# Fitting a nanobody to GemA

This site on GemA, a protein from Hyphomicrobiales, mixes leucines and aromatic rings with charged side chains and exposed backbone. A binder must cover the greasy parts without stranding polar groups away from water.

Target sequence: MTPKQIALIKVAKRQLGLTDDQYRALLLWAGGVESAKDLDAAGFERVMGYLTRLGFKSDWSKRTFGNRPGMASPKQVDLIRDLWRDYSGADDDAALGRWLERSYGVSSLRFLDAPAAQKAITGLRAMTRRKVARTA

Starting nanobody: EVQLLESGGGLVQPGGSLRLSCAASGRTSSILKMAWFRQAPGKERELVSEINGAGITNYADSVKGRFTISRDNSKNTLYLQMNSLKPEDTAVYYCNALALARPGLVDYWGQGTLVTVSS

The two are predicted to dock like this:
Amino acid sequence: MTPKQIALIKVAKRQLGLTDDQYRALLLWAGGVESAKDLDAAGFERVMGYLTRLGFKSDWSKRTFGNRPGMASPKQVDLIRDLWRDYSGADDDAALGRWLERSYGVSSLRFLDAPAAQKAITGLRAMTRRKVARTA
Amino acid sequence: EVQLLESGGGLVQPGGSLRLSCAASGRTSSILKMAWFRQAPGKERELVSEINGAGITNYADSVKGRFTISRDNSKNTLYLQMNSLKPEDTAVYYCNALALARPGLVDYWGQGTLVTVSS
Repeated sequence: MTPKQIALIKVAKRQLGLTDDQYRALLLWAGGVESAKDLDAAGFERVMGYLTRLGFKSDWSKRTFGNRPGMASPKQVDLIRDLWRDYSGADDDAALGRWLERSYGVSSLRFLDAPAAQKAITGLRAMTRRKVARTA
Repeated sequence: EVQLLESGGGLVQPGGSLRLSCAASGRTSSILKMAWFRQAPGKERELVSEINGAGITNYADSVKGRFTISRDNSKNTLYLQMNSLKPEDTAVYYCNALALARPGLVDYWGQGTLVTVSS
């Protein structure tokens, strides 16, 4: 765990108003650890996933999403959101989620693996090109 | 292992006010977020308002400026102050608690309290 990743979890704890007992319980059952510094990459992802479900609002998934081996990189995540906005004309996360579930079987962008993220990028670019060609 | 009990519903004229209460009991230290939902006849349940542990609130657009969510941590009680009530606010109102459980997160629901806004 990097100092930046530990700081992000601490920001989420504060924004959500988690008590120390609630925070330690989340680290234990979701992360398998007693301290955030001891999280591995998978544990960090599970903890951040639950913090997001609780309403942690930041650019976390768009800007920095720590190293997640085998999963979509932060750059891929950001690019997919930008391509969806360009294609759909709106920053509509619900519509993106429905498209991801239909196309790749995942409920949100943060669960997309790296190969599927690459395919989604390619697909969205092709979809945008076809849409522009139709309106030309 | 969390129990929620709503009260304060009733019949009120358009433009009137009501204050809903939700008393939480049991393992209340596990509660991470609380909310009010409502369900009108023939419609799906919808989020009305929510409040987290830091006191940050959200409101459905249809109730902004008219409804205020709050809580009293010393009494483990959630409130919804409803002002300028309209007939379209008629619904069963449900208290919800999102709680930490093993494993994952669990929603707890109250039995609901009826609010009727009619002349």

All structures and binding effects here are computed, and none has been checked by experiment. Numbering runs sequentially along each chain, not by an antibody scheme. Mutations are always in the binder, and each variant is compared with the incumbent, the best design so far.

## 1. p.Leu100Phe + p.Gly104Asp

Problem: Is this variant a stronger or weaker binder than the starting design?

Solution: A weaker one, by prediction. In CDR3, Phe100 keeps leucine's contacts with target Ala25 and Trp29, while Asp104 adds a hydrogen bond to target Tyr50 and a salt bridge to Arg53. These apparent gains leave the decline unexplained.

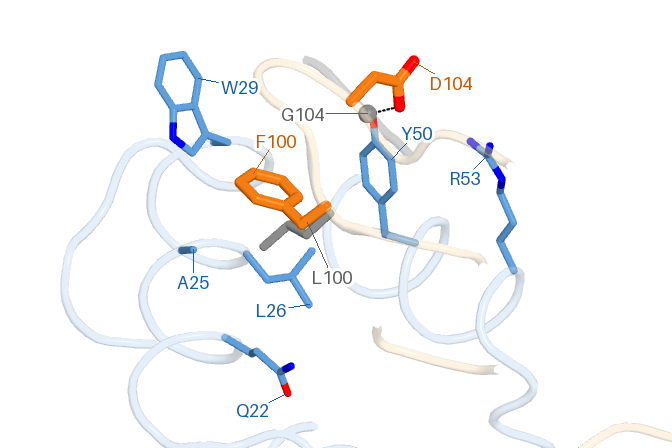
The p.Leu100Phe + p.Gly104Asp sites near target Trp29, Tyr50 and Arg53, with old side chains gray, new ones orange and target residues blue. Dashes in these pictures mark polar contacts in a single prediction; the description keeps to bonds found in a majority of the models.

## 2. p.Leu98Ile + p.Ala101Ser

Problem: What do you predict for target engagement?

Solution: Probably stronger engagement, and both mutations carry forward. Binder Leu98 rests against target Leu54, whereas Ile98 only grazes it. Ser101, like alanine, skims target Trp29. Neither CDR3 contact explains the gain.

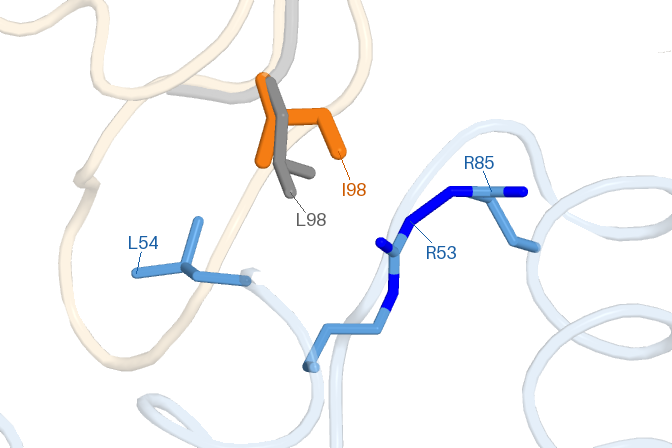
The p.Leu98Ile site near target Arg53, Leu54 and Arg85, with the old binder overlaid on the new pose.

## 3. p.Lys33Met + p.Asp107Glu

Problem: Is this pair good or bad for binding?

Solution: Very bad, as modelled. In CDR1, Met33 removes a positive charge near target Arg53 and meets Leu54. However, the longer Glu107 loses aspartate's salt bridges to target Arg53 and Arg85, and the pose shifts. Reach may matter as much as charge.

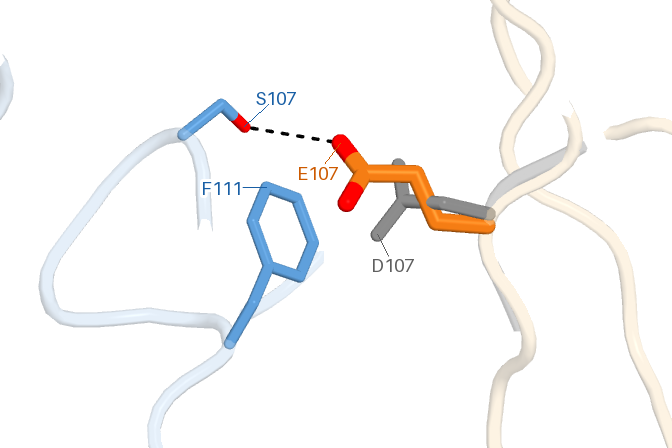
The p.Asp107Glu site with target Ser107 and Phe111, with the old binder overlaid on the new pose.

## 4. p.Ser29Thr + p.Gly53Phe

Problem: Could these mutations weaken the interaction?

Solution: Yes, a large weakening is predicted. Thr29 loses serine's backbone hydrogen bond to target Gln22, and Phe53 in CDR2 loses glycine's backbone bond to target Leu16. A bulky ring may prevent the close approach that glycine allows.

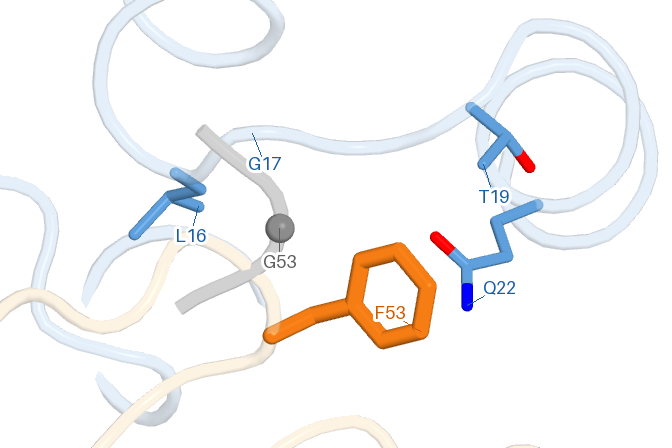
The p.Gly53Phe site near target Leu16, Gly17 and Gln22.

## 5. p.Ile31Pro + p.Arg102Asn

Problem: Does this variant bind more tightly than the incumbent?

Solution: No, it is expected to bind far less tightly. Asn102 retains arginine's contact with target Trp29, but binder positions 29 and 31 both lose their backbone bonds to target Gln22. Proline, rigid and lacking an amide hydrogen, may disturb CDR1 here.

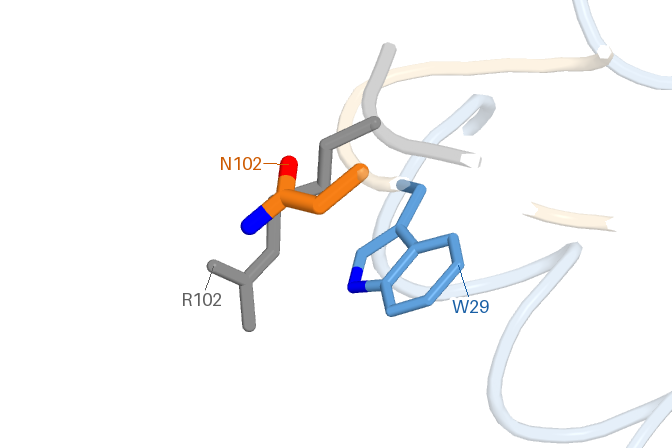
The p.Arg102Asn site beside target Trp29.

## 6. p.Ser29Asp + p.Pro103Arg

Problem: How does predicted affinity change?

Solution: Predicted affinity rises, and both mutations join the incumbent. Asp29 keeps the backbone bond to target Gln22. Binder position 103 trades a backbone bond to target Tyr50 for one to the backbone of Asp92, and binder Leu100 now reaches that tyrosine. CDR3 may settle better, though neither mutation is tested alone.

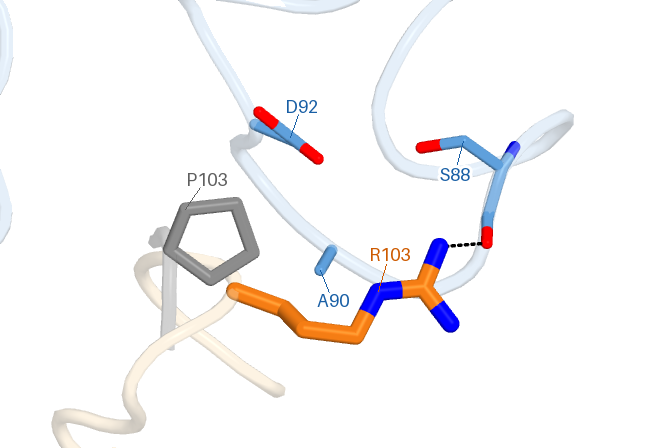
The p.Pro103Arg site near target Ser88, Ala90 and Asp92, with the old binder overlaid on the new pose.

## 7. p.Ile31Thr + p.Leu105Ile

Problem: Which describes this binder better, stronger or weaker?

Solution: Much weaker, by prediction. Both positions keep their backbone bonds, but Ile105 loses leucine's packing against target Arg53 and Asp91, and binder Leu100 leaves target Tyr50. Branching nearer the backbone may fit this patch poorly.

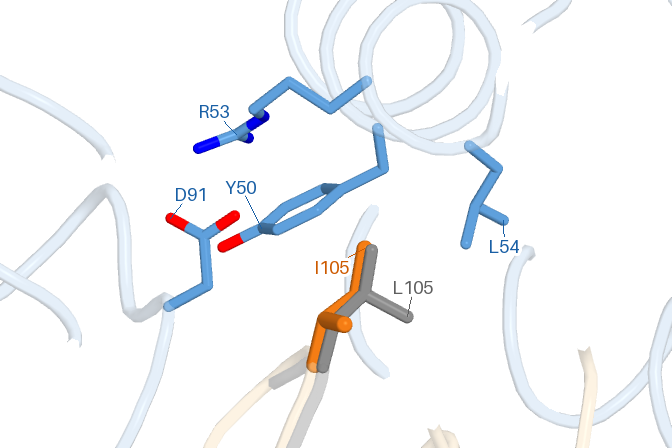
The p.Leu105Ile site among target Tyr50, Arg53, Leu54 and Asp91.

## 8. p.Leu32His + p.Gly104Met

Problem: What happens to target engagement?

Solution: Far weaker engagement is expected. In the incumbent, Leu32 lies against target Gln22 and Leu54, while Gly104 skims target Tyr50 and Asp91. The variant cannot be placed reliably, so blaming histidine's polarity or methionine's bulk remains conjecture.

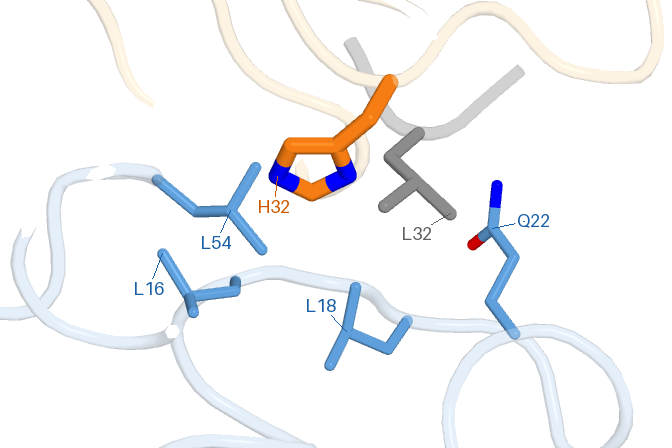
The p.Leu32His site with target Leu16, Leu18, Gln22 and Leu54.

## 9. p.Asn52His + p.Arg103Trp

Problem: Good or bad for binding?

Solution: Very bad, as computed. His52 still touches target Leu16 but loses asparagine's hydrogen bond to the Gln15 backbone, and Trp103 loses the bond to target Asp92. The pose shifts, and binder Asp29 and Gly53 lose their bonds too, suggesting that these polar contacts depend on one another.

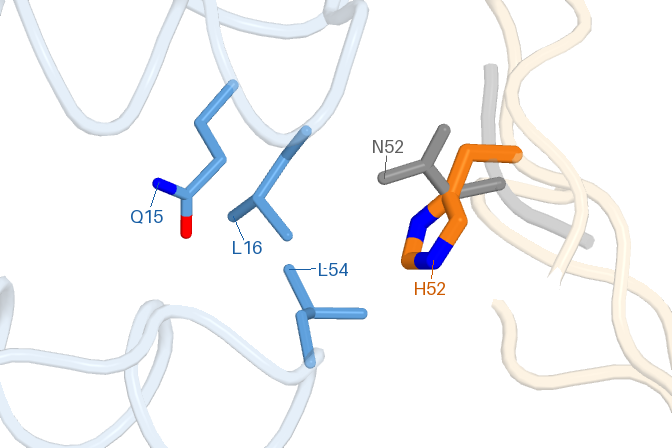
The p.Asn52His site near target Gln15, Leu16 and Leu54.

## 10. p.Ser101Gly + p.Arg103Lys

Problem: Could this pair weaken the interaction?

Solution: Yes, the predicted loss is large. Lys103 keeps the charge but not the backbone bond to target Asp92. Gly101 gives up a faint contact with target Trp29, and binder Leu100 leaves both that ring and target Tyr50. Added flexibility may unsettle CDR3.

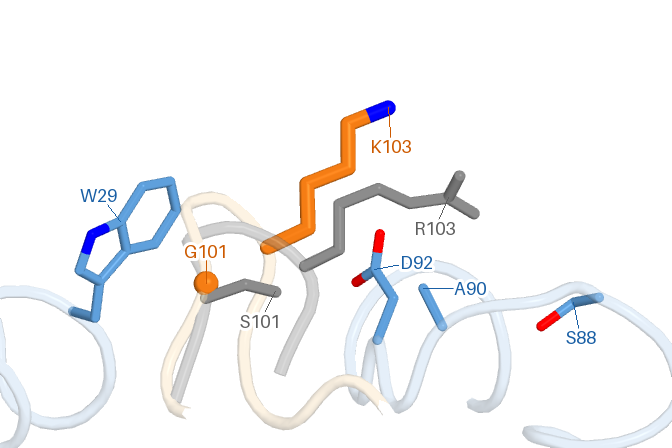
The p.Ser101Gly + p.Arg103Lys sites with target Trp29 and Asp92.

## 11. p.Gly53Glu + p.Leu105Val

Problem: Does this variant bind more tightly?

Solution: No, far less tightly by prediction, and no trustworthy pose emerges. Glutamate may crowd the spot where binder Gly53 bonds to target Leu16, and valine may be too short to match leucine's coverage of target Tyr50, Arg53, Leu54 and Asp91.

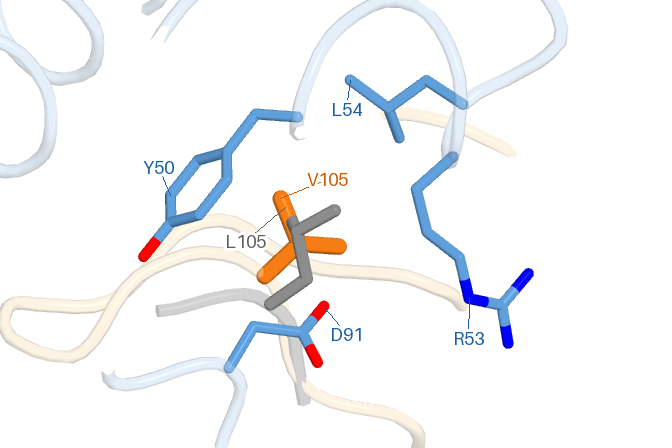
The p.Leu105Val site with target Tyr50, Arg53, Leu54 and Asp91, with the variant overlaid on the earlier pose.

## 12. p.Arg103Pro + p.Leu105Met

Problem: How does predicted affinity respond?

Solution: Predicted affinity falls sharply. Restoring Pro103 removes the bond to target Asp92, and binder Leu100 leaves target Tyr50. Met105 keeps its backbone bond but, like isoleucine, loses packing against target Arg53 and Asp91. Hydrophobicity alone seems insufficient there.

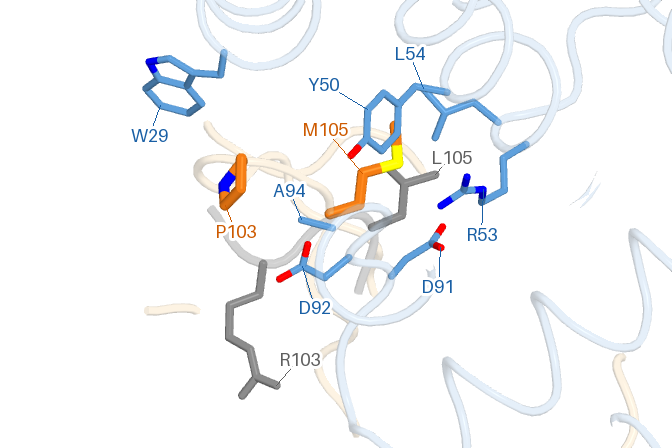
The p.Arg103Pro + p.Leu105Met sites near target Tyr50, Arg53, Asp91 and Asp92.

## 13. p.Gly53Ile + p.Ala54Thr

Problem: Stronger or weaker than the incumbent?

Solution: Much weaker, as modelled, with no dependable pose. The original small residues sit beside target Leu16, with Gly53 bonded to its backbone and Ala54 just brushing it. Two branched side chains may overcrowd this part of CDR2.

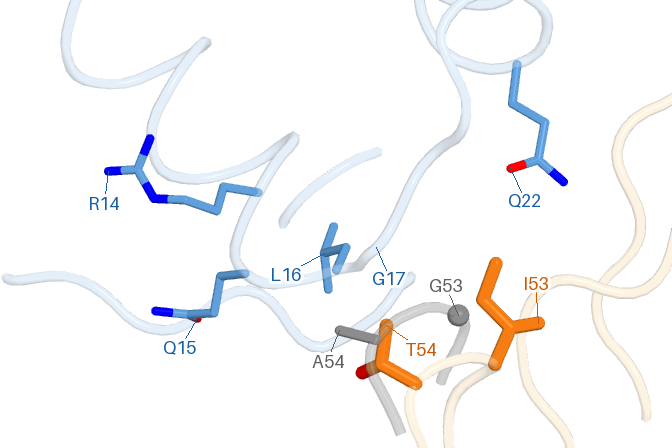
The p.Gly53Ile + p.Ala54Thr sites with target Gln15, Leu16 and Gly17.

## 14. p.Asp29Pro + p.Gly104Arg

Problem: What consequence do you expect for engagement?

Solution: Predicted engagement is far weaker. Pro29 keeps the backbone bond to target Gln22. Arg104, like glycine, makes only glancing contacts, with no salt bridge to target Asp91 or Asp92. Binder Leu100 again leaves target Tyr50, which may contribute.

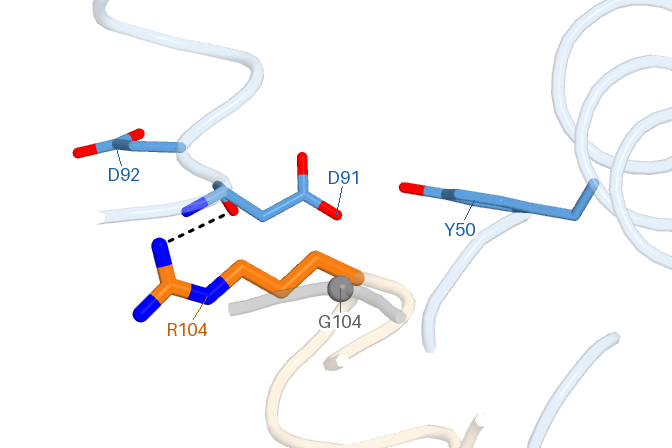
The p.Gly104Arg site near target Tyr50, Asp91 and Asp92.

## 15. p.Ile56His + p.Arg103Asn

Problem: Are these mutations good or bad for binding?

Solution: Neither, by prediction, so the incumbent stays. In CDR2, His56 replaces packing against target Gln15 with a hydrogen bond to its backbone, while Asn103 loses the bond to target Asp92. Either the effects offset each other or that bond is dispensable.

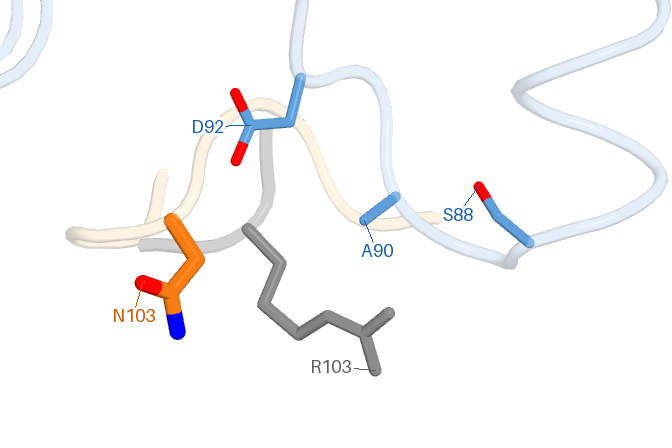
The p.Arg103Asn site near target Ser88, Ala90 and Asp92.

## 16. p.Gly53Ile + p.Arg103Thr

Problem: Could this combination weaken the interaction?

Solution: Yes, severely, as computed. Both replaced residues make backbone bonds, to target Leu16 and Asp92 respectively. The new pose is too uncertain to interpret, but the result fits a need for glycine at binder position 53.

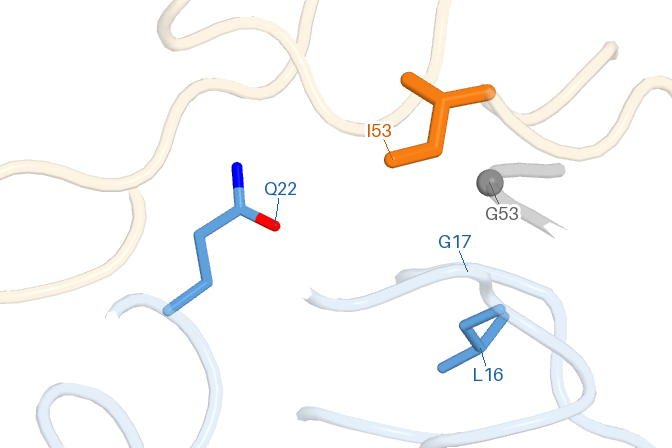
The p.Gly53Ile site with target Leu16, Gly17 and Gln22.

## What this target wants

The best design is variant 6, carrying p.Ser29Asp + p.Leu98Ile + p.Ala101Ser + p.Pro103Arg. It is predicted to bind far better than the start, with moderate confidence in its interface.

Final sequence: EVQLLESGGGLVQPGGSLRLSCAASGRTDSILKMAWFRQAPGKERELVSEINGAGITNYADSVKGRFTISRDNSKNTLYLQMNSLKPEDTAVYYCNAIALSRRGLVDYWGQGTLVTVSS

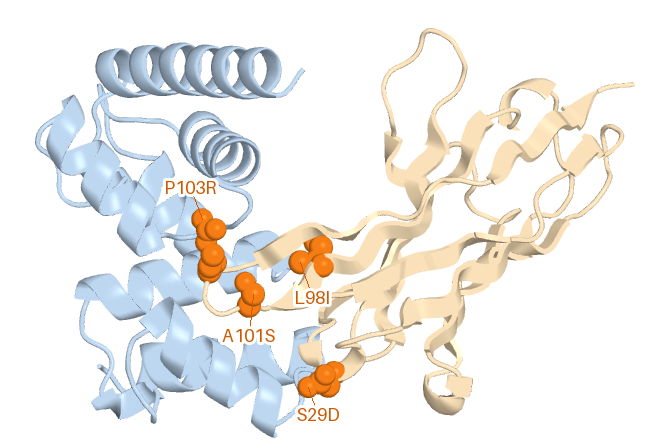
The final complex, with the target pale blue, the binder pale orange and side chains that differ from the start as orange spheres.

Because mutations come in pairs, each positional preference is an inference. In CDR1, the predictions favor backbone bonds from positions 29 and 31 to target Gln22, with hydrophobic Leu32 against target Leu54. In CDR2, they favor compact Asn52 and Gly53, bonded to the backbone of target Gln15 and Leu16. Every variant replacing that glycine fares far worse.

In CDR3, they favor Leu100 across target Ala25, Leu26, Trp29 and Tyr50, and binder Leu105 against target Tyr50, Arg53, Leu54 and Asp91. The binder's short, acidic Asp107 pairs with target Arg85. Arginine suits binder position 103, though asparagine is tolerated alongside His56.

The predictions argue against adding side chains at binder positions 53 or 104, placing proline at 31, or trusting seemingly conservative swaps at 105 and 107.